The target was a non-specific serine/threonine protein kinase from Bacillaceae.

Target sequence: MENFFNGKISKKDLEAFEMIGDGKDGEIYKVAEDKVVKYFFKEETHQRELEAMKIGQTSAIMPRLYEFGDNYIVMEFVQGISLARHMKRHGHIDEEMTKKILFVLEEFKRLGFTRWDTEVRHMLMDENGEFKVIDHKRAFTSDSPVPTKLLKGMKKFGLTGEFLENVKNLNPELHDAWKKHK

Starting minibinder sequence: MSSARERAERVERLYERARRQGYSPLMRVLGALRLLRDGVLTPREVRLFLALVASSGPTRDDRVLAEKAQRFVRARSGDDDDDDDRRRRRR

Structure prediction before any mutation:
């Protein structure tokens, strides 16, 4: 009675709230209009995501971090549609969108993340077309300098060629660097 | 003095302890619901606790959070328990 928690919550503590997502790493519950609680199944995944969230708070691409314990994170409920849904609806990635996607990758580098990649379903777009990125458990895994997950996601919609042509126009050095890492 | 007054005073003391320990409005709500599930607090006591969360957390999110939890508590305990403060005196 004197202490509600031991730094940990249980899934049953969240039963009053709607689960809005789940996966191999945990469950996500909406607790307010702008807040979610992510409950983690594994300590390692929690620690990796929390580290990235703390470091990333200086960037507009990161969800706001409100609080955390030993097995949960309370963060911004990011409003908007995913890049995946945008591509499905519109069938195009123009140069303006390509600039915003490249900005996300540049922000990963600026933040000191060692993985400069993400999935199209984890890039969420507001009404101004600005991105916030969720699911940062892999932020510090060493990876290829080519954003292979992002490109694979675009391939599903036939948009990889269009995107790479836009990258070539906007940043030919980056395009060449990605091409050489085949 | 009545048992209702004693329960209210106990709930208020628990609430103030949780505030002083630094629990956020969200964590106070989750804690109250855990105490309900564990049988430490009755539905009436938890509703009192959640009312304190709503009144002392002035943001809209804090009020909405507490209200959602109160609806959850009422759904589990039934509407008749929610009207204890409006009950007629027993004969």

Every structure and binding outcome described here was computed, and none was measured experimentally.

The first variant carried Leu26Lys/Arg37Ile, both in helix 2 of the binder. Leu26 had rested against target Val31 and Val74, while Arg37 had formed a salt bridge with target Asp13 and a hydrogen bond to the Lys12 backbone. This binder was predicted to underperform the starting design by a wide margin, leaving that design as the current lead. No reliable bound arrangement emerged. Placing a charge against valines and removing a salt bridge were both plausible causes.

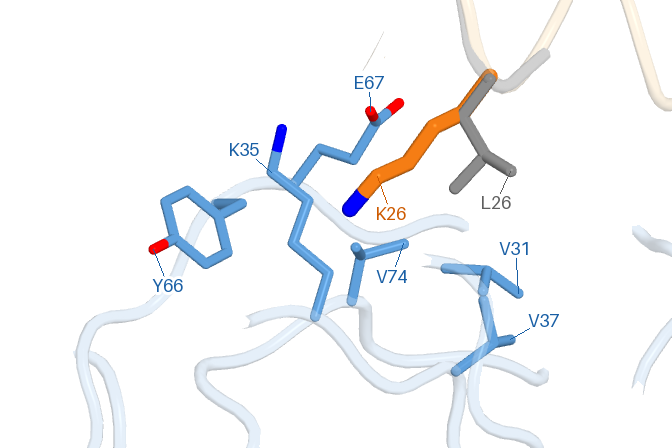
Leu26Lys is overlaid on the earlier design's pose, with the old side chain gray, the new one orange and target residues, including Val31 and Val74, blue. Dashes in these pictures mark polar contacts in a single prediction; the description keeps to bonds found in a majority of the models.

Leu30Ile changed a helix 2 residue that had touched target Phe5, Leu14 and Phe17. Relative to the current lead, it strengthened the predicted association and was carried forward. Ile30 contacted target Phe5 and Asp13, and binder Leu26 now reached Phe17. Binder Tyr23 and Asp61 gained hydrogen bonds to the target backbone at Phe5 and Glu33, respectively. Branching closer to the main chain may have let the helix settle more comfortably.

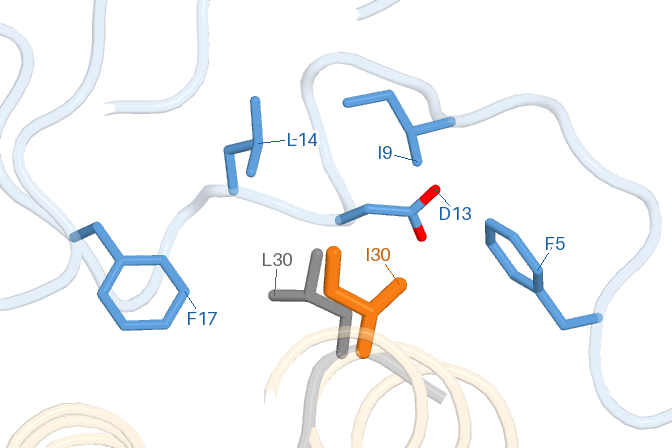
Leu30Ile is shown with target Phe5, Asp13, Leu14 and Phe17.

Next came Gly31Leu/Asp61Arg. Gly31 in helix 2 had grazed target Phe4. Asp61 in helix 4 had touched target Ala32 and Asp34 and hydrogen-bonded to the backbone of Glu33 and Asp34. Benchmarked against the current lead, the variant ranked far lower for predicted binding. It could not be placed on the target with confidence. Leucine may have crowded Phe4, or arginine may have disrupted the backbone bonds.

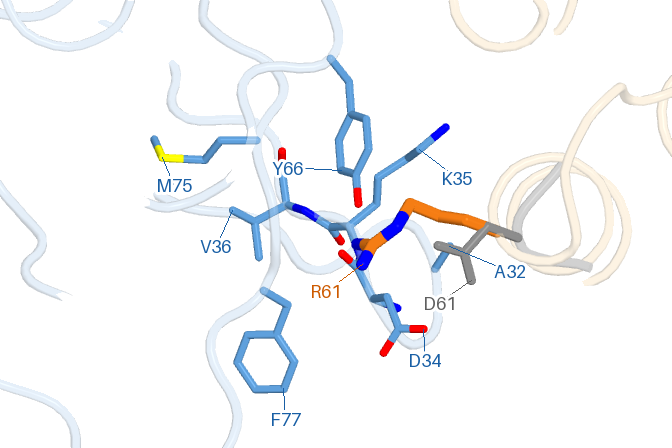
Asp61Arg is overlaid on the earlier design's pose near target Ala32, Asp34 and Lys35.

Arg17Lys/Arg37Tyr replaced a helix 1 arginine that had brushed target Met1 and the helix 2 arginine that had touched target Lys12 and paired with Asp13. The resulting binder fell far short of the current lead in the predictions. Lys17 only skimmed target Glu2, and Tyr37 kept the Lys12 contact without the salt bridge. Binder Leu26 and Asp61 also lost contacts. The missing charge pair seemed the likelier cause, although neither change was isolated.

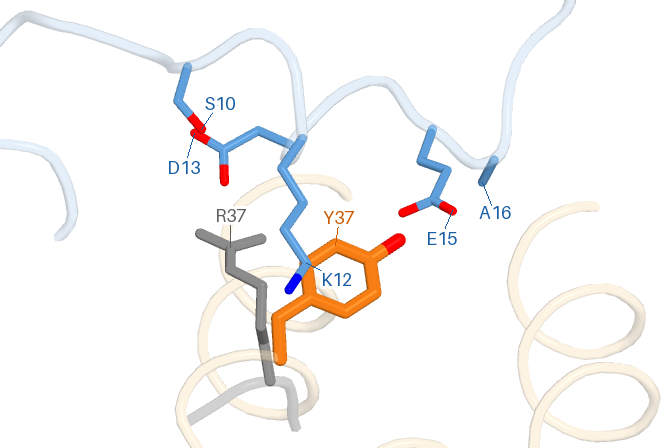
Arg37Tyr is shown beside target Lys12 and Asp13.

In Phe49Trp/Leu65Asn, the original helix 3 phenylalanine had leaned on target Phe4, and the helix 4 leucine on target Phe17. The changes greatly weakened the modelled association relative to the current lead. Trp49 still met Phe4, whereas Asn65 left Phe17, touching target Ala32 and hydrogen-bonding to the Val31 backbone. That bond may not have repaid the cost of burying a polar amide, but the bulk of tryptophan could also have contributed.

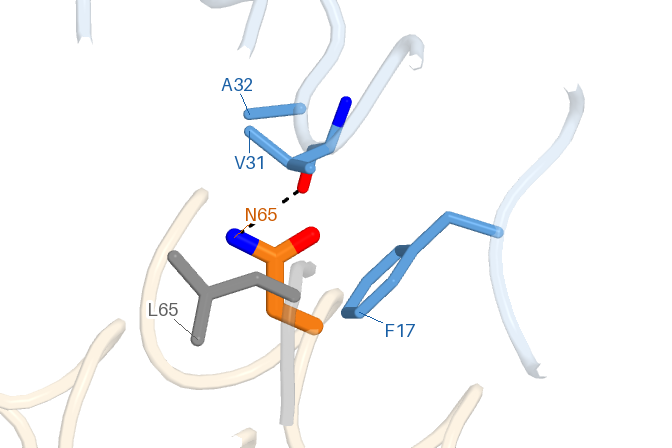
Leu65Asn is shown with target Phe17, Val31 and Ala32.

Ile30Val/Asp61Ser shortened both the side chain against target Phe5 and Asp13 and the one bonded to the target's Glu33 and Asp34 backbone. The variant ranked far below the current lead for computed binding. Val30 kept the same partners, but Ser61 exchanged the backbone bonds for a hydrogen bond to Asp34, and binder Lys68 lost its bond to the target Lys30 backbone. This pattern pointed to position 61 as the probable cause.

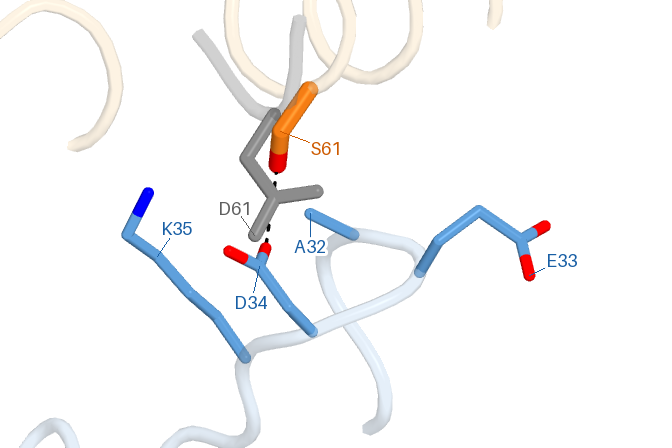
Asp61Ser is shown with target Ala32, Glu33, Asp34 and Lys35.

Leu14Trp/Asp61Asn enlarged a helix 1 residue at the edge of target Phe4 and neutralized the aspartate that had held the target backbone close to the like-charged Asp34. The binder bearing this pair was predicted to underperform the current lead. Trp14 settled against Phe4 and Asn61 hydrogen-bonded to Asp34, but the bonds from binder positions 61 and 68 to the target backbone disappeared. Any relief of charge repulsion apparently failed to compensate, though a cost from tryptophan could not be excluded.

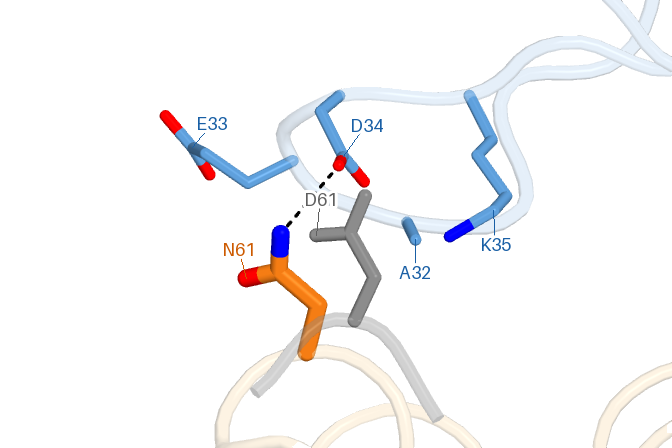
Asp61Asn is shown beside target residues Ala32 through Lys35.

Leu26Phe/Met27Thr altered neighbors in helix 2. Leu26 had contacted target Phe17, Val31 and Val74, and Met27 had contacted target Phe5 and Tyr72. The changes strengthened the predicted association, and this variant became the current lead. Phe26 lay against target Val37, Glu67, Tyr72 and Val74, Thr27 retained Phe5, and binder Asp61 gained contact with target Lys35. The ring may have covered the target's strands better, with the smaller threonine making room, but the credit belonged to the pair.

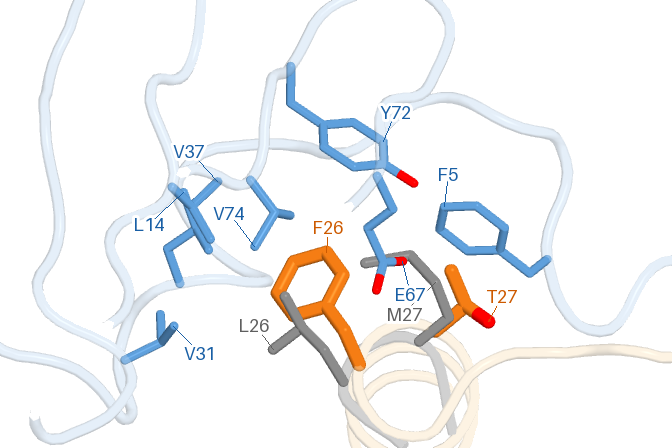
Leu26Phe/Met27Thr is shown with target Phe5, Val37, Glu67, Tyr72 and Val74.

Leu65Ile/Asp82Glu involved a helix 4 leucine, by then only loosely touching target Phe17, Val31 and Ala32, and a loop aspartate with no lasting target contact. Benchmarked against the current lead, the variant ranked about equally for predicted binding and was not kept. Ile65 sat more firmly on Phe17 and Val31, Glu82 found no stable partner, and binder Asp61 lost its bond to the target Glu33 backbone. These effects were presumably small or offsetting.

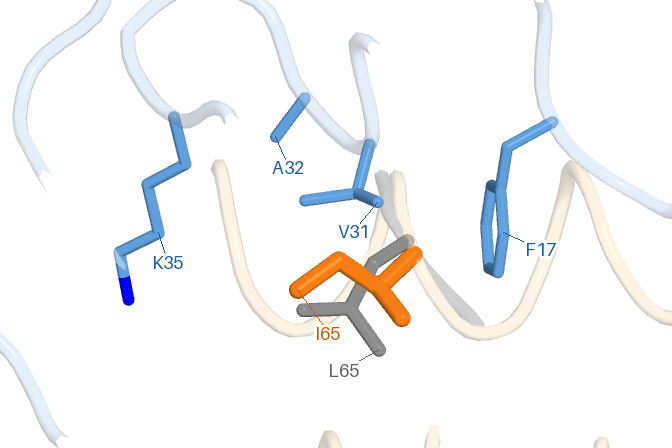
Leu65Ile, from the paired variant, is shown with target Phe17, Val31 and Ala32.

Leu65Ile was then examined alone, again replacing the leucine at the fringe of target Phe17, Val31 and Ala32. This binder was predicted to perform like the current lead, which stayed in place. Isoleucine again made closer contact with Phe17 and Val31, this time with no loss elsewhere, suggesting that tighter packing here added little.

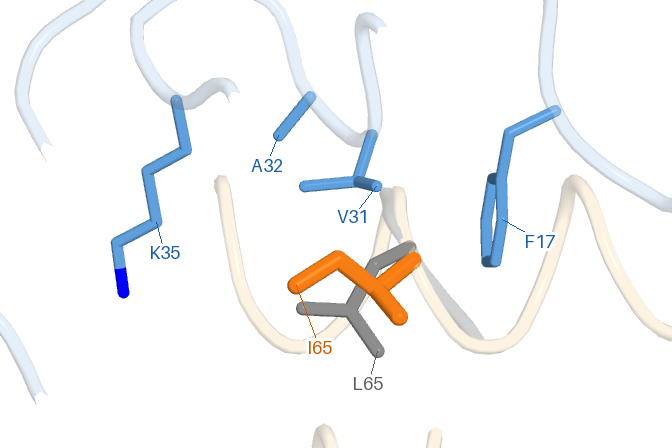
Leu65Ile alone is shown with target Phe17, Val31, Ala32 and Lys35.

Asp61Lys reversed the charge of the residue that had touched target Ala32, Asp34 and Lys35 and bonded to the Glu33 and Asp34 backbone. Relative to the current lead, it sharply weakened the computed association. Lys61 formed a salt bridge with Asp34, yet the backbone bonds vanished, binder Val64 left target Ala32, and binder Lys68 lost its bond to target Lys30. A short carboxylate can accept hydrogen bonds from backbone amides and lysine cannot, so local fit probably mattered more than opposite charges.

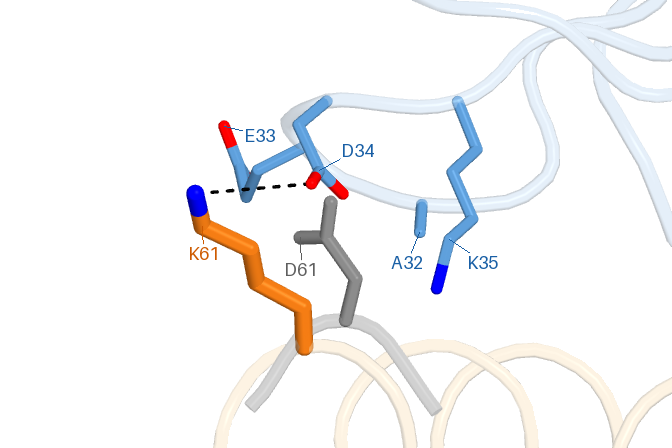
Asp61Lys is shown near target Glu33, Asp34 and Lys35.

Val64Ile added a carbon to a helix 4 side chain resting on target Ala32. The variant ranked about level with the current lead for modelled binding and was set aside. Ile64 still touched only Ala32, so the extra bulk apparently found nothing useful to fill.

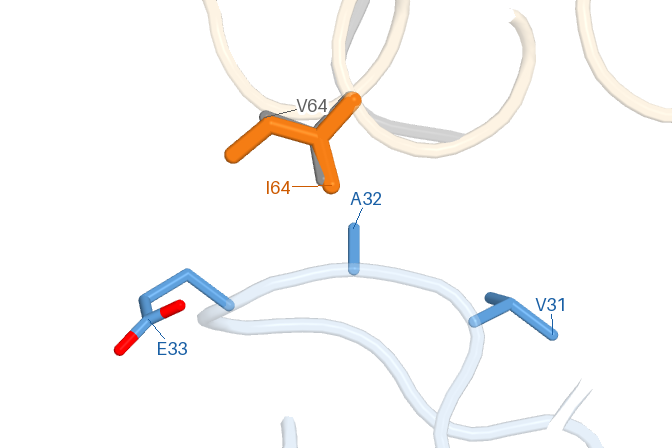
Val64Ile is shown with target Val31, Ala32 and Glu33.

Ser24Thr/Leu36Ala changed a loop serine that had hydrogen-bonded to target Glu67 and a helix 2 leucine without a persistent target partner. In the predictions, this binder performed much like the current lead and did not replace it. Thr24 preserved the bond and added packing against Glu67, while Ala36 remained unengaged. The hydroxyl shared by serine and threonine probably explained the tolerance.

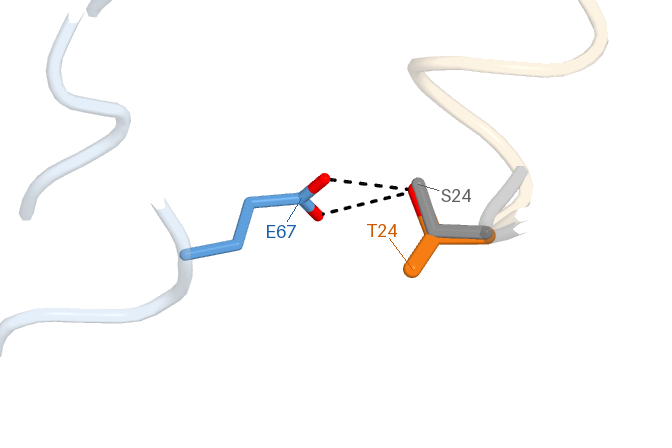
Ser24Thr is shown beside target Glu67.

Ser24Thr/Val64Ile combined changes to the serine bonded to target Glu67 and the valine against target Ala32. Together they left the predicted association essentially unaltered, and the current lead was retained. Both residues kept their partners, with Thr24 again fitting closely against Glu67. Nothing suggested that these conservative changes reinforced each other.

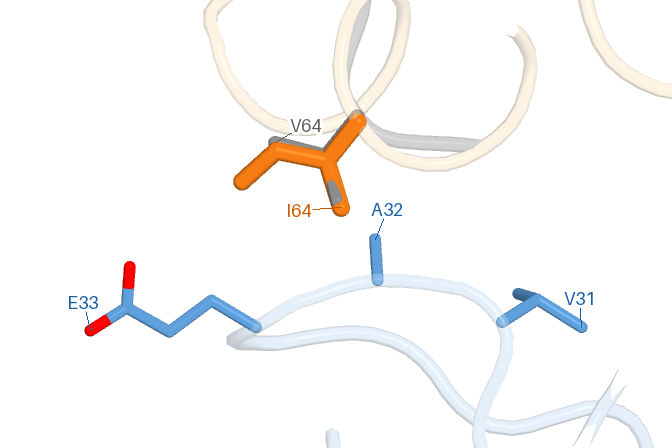
Val64Ile, from the paired variant, is shown near target Val31, Ala32 and Glu33.

Tyr23Leu removed an aromatic ring that had extended from a binder loop onto target Phe4 and Phe5. Against the current lead, the variant ranked about equally for computed binding and was not adopted. Leu23 touched both phenylalanines, and binder Phe26 gained contact with target Leu14. The ring and its hydroxyl therefore appeared dispensable.

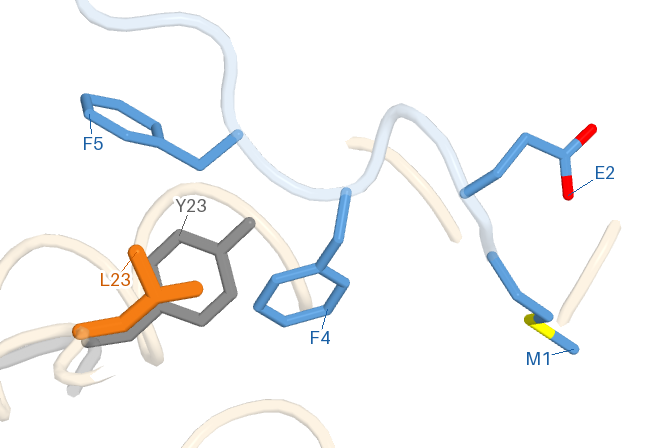
Tyr23Leu is shown with target Phe4 and Phe5.

Phe26Tyr added a hydroxyl to the helix 2 ring lying against target Val37, Glu67, Tyr72 and Val74. The binder bearing it was predicted to underperform the current lead severely. No trustworthy complex was obtained, so new contacts could not be assigned. The hydroxyl may have clashed or been buried without a partner, a reading consistent with the earlier variant that put lysine on this largely nonpolar surface.

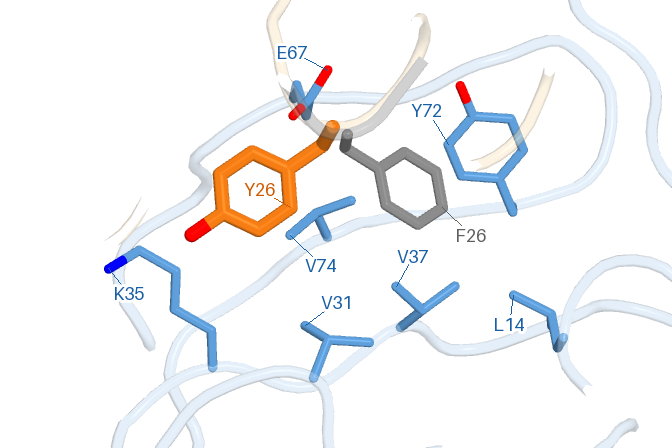
Phe26Tyr is shown with target Val31, Val37, Glu67, Tyr72 and Val74.

Ile30Val, now on its own, trimmed the helix 2 residue touching target Phe5 and Asp13. It did not appreciably alter the modelled association, and the current lead stood. Val30 kept both contacts, and binder Phe26 reached target Leu14. Either beta-branched side chain seemed adequate, which further implicated serine in the Ile30Val/Asp61Ser result, although that variant had been built on an earlier lead.

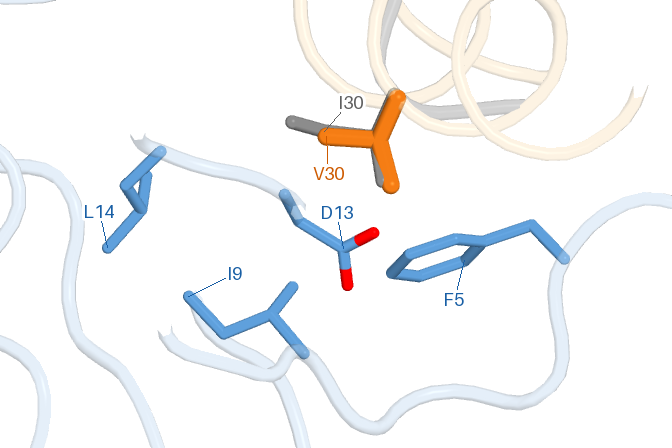
Ile30Val is shown with target Phe5, Ile9, Asp13 and Leu14.

Tyr23Asn put a small polar residue in place of the loop tyrosine covering target Phe4 and Phe5. The variant ranked on a par with the current lead for predicted binding and was not carried forward. Asn23 scarcely reached either ring. Binder Leu14 shifted from target Met1 to Phe4, while binder Gln21 gained contact with target Asn3 and a hydrogen bond to the Phe4 backbone. These adjustments in helix 1 may have compensated.

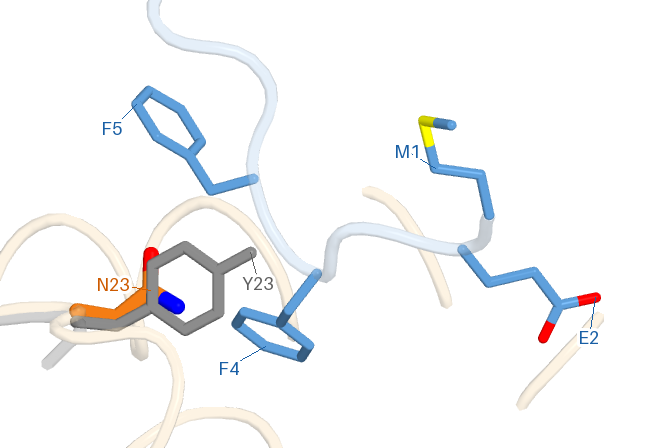
Tyr23Asn is shown with target Met1, Glu2, Phe4 and Phe5.

The best design overall carried Leu26Phe/Met27Thr/Leu30Ile. It ranked far above the starting design for predicted binding, and its interface was modelled with confidence.

Final sequence: MSSARERAERVERLYERARRQGYSPFTRVIGALRLLRDGVLTPREVRLFLALVASSGPTRDDRVLAEKAQRFVRARSGDDDDDDDRRRRRR

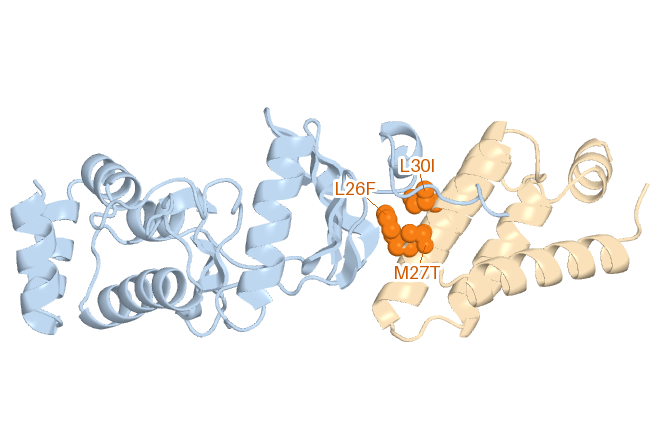
The whole final complex is shown with the target pale blue, the binder pale orange and the side chains that differ from the start as orange spheres.

Taken together, the predictions favored an interface carried by binder helices 2 and 4. In helix 2, they favored phenylalanine at 26, paired with threonine at 27, over the target's strands and Phe5, and a beta-branched hydrophobic residue, isoleucine or valine, at 30. Binder Arg34 and Arg37 both formed salt bridges with target Asp13. Arg34 was never varied, and Arg37 looked worth keeping, though it was only replaced alongside other changes. In helix 4, aspartate at 61 was preferred, probably for its hold on the target's loop backbone, despite the nearby negative charge of Asp34.

Predicted binding tolerated leucine or asparagine at binder position 23, threonine at 24 and isoleucine at 64 or 65, without benefiting from them. The clearest changes to avoid were tyrosine at 26 and lysine at 61, each very costly alone. With less certainty, because they came in pairs, the predictions also disfavored lysine at 26, the other replacements tried at 61, added bulk at 31 or 49, and asparagine at 65.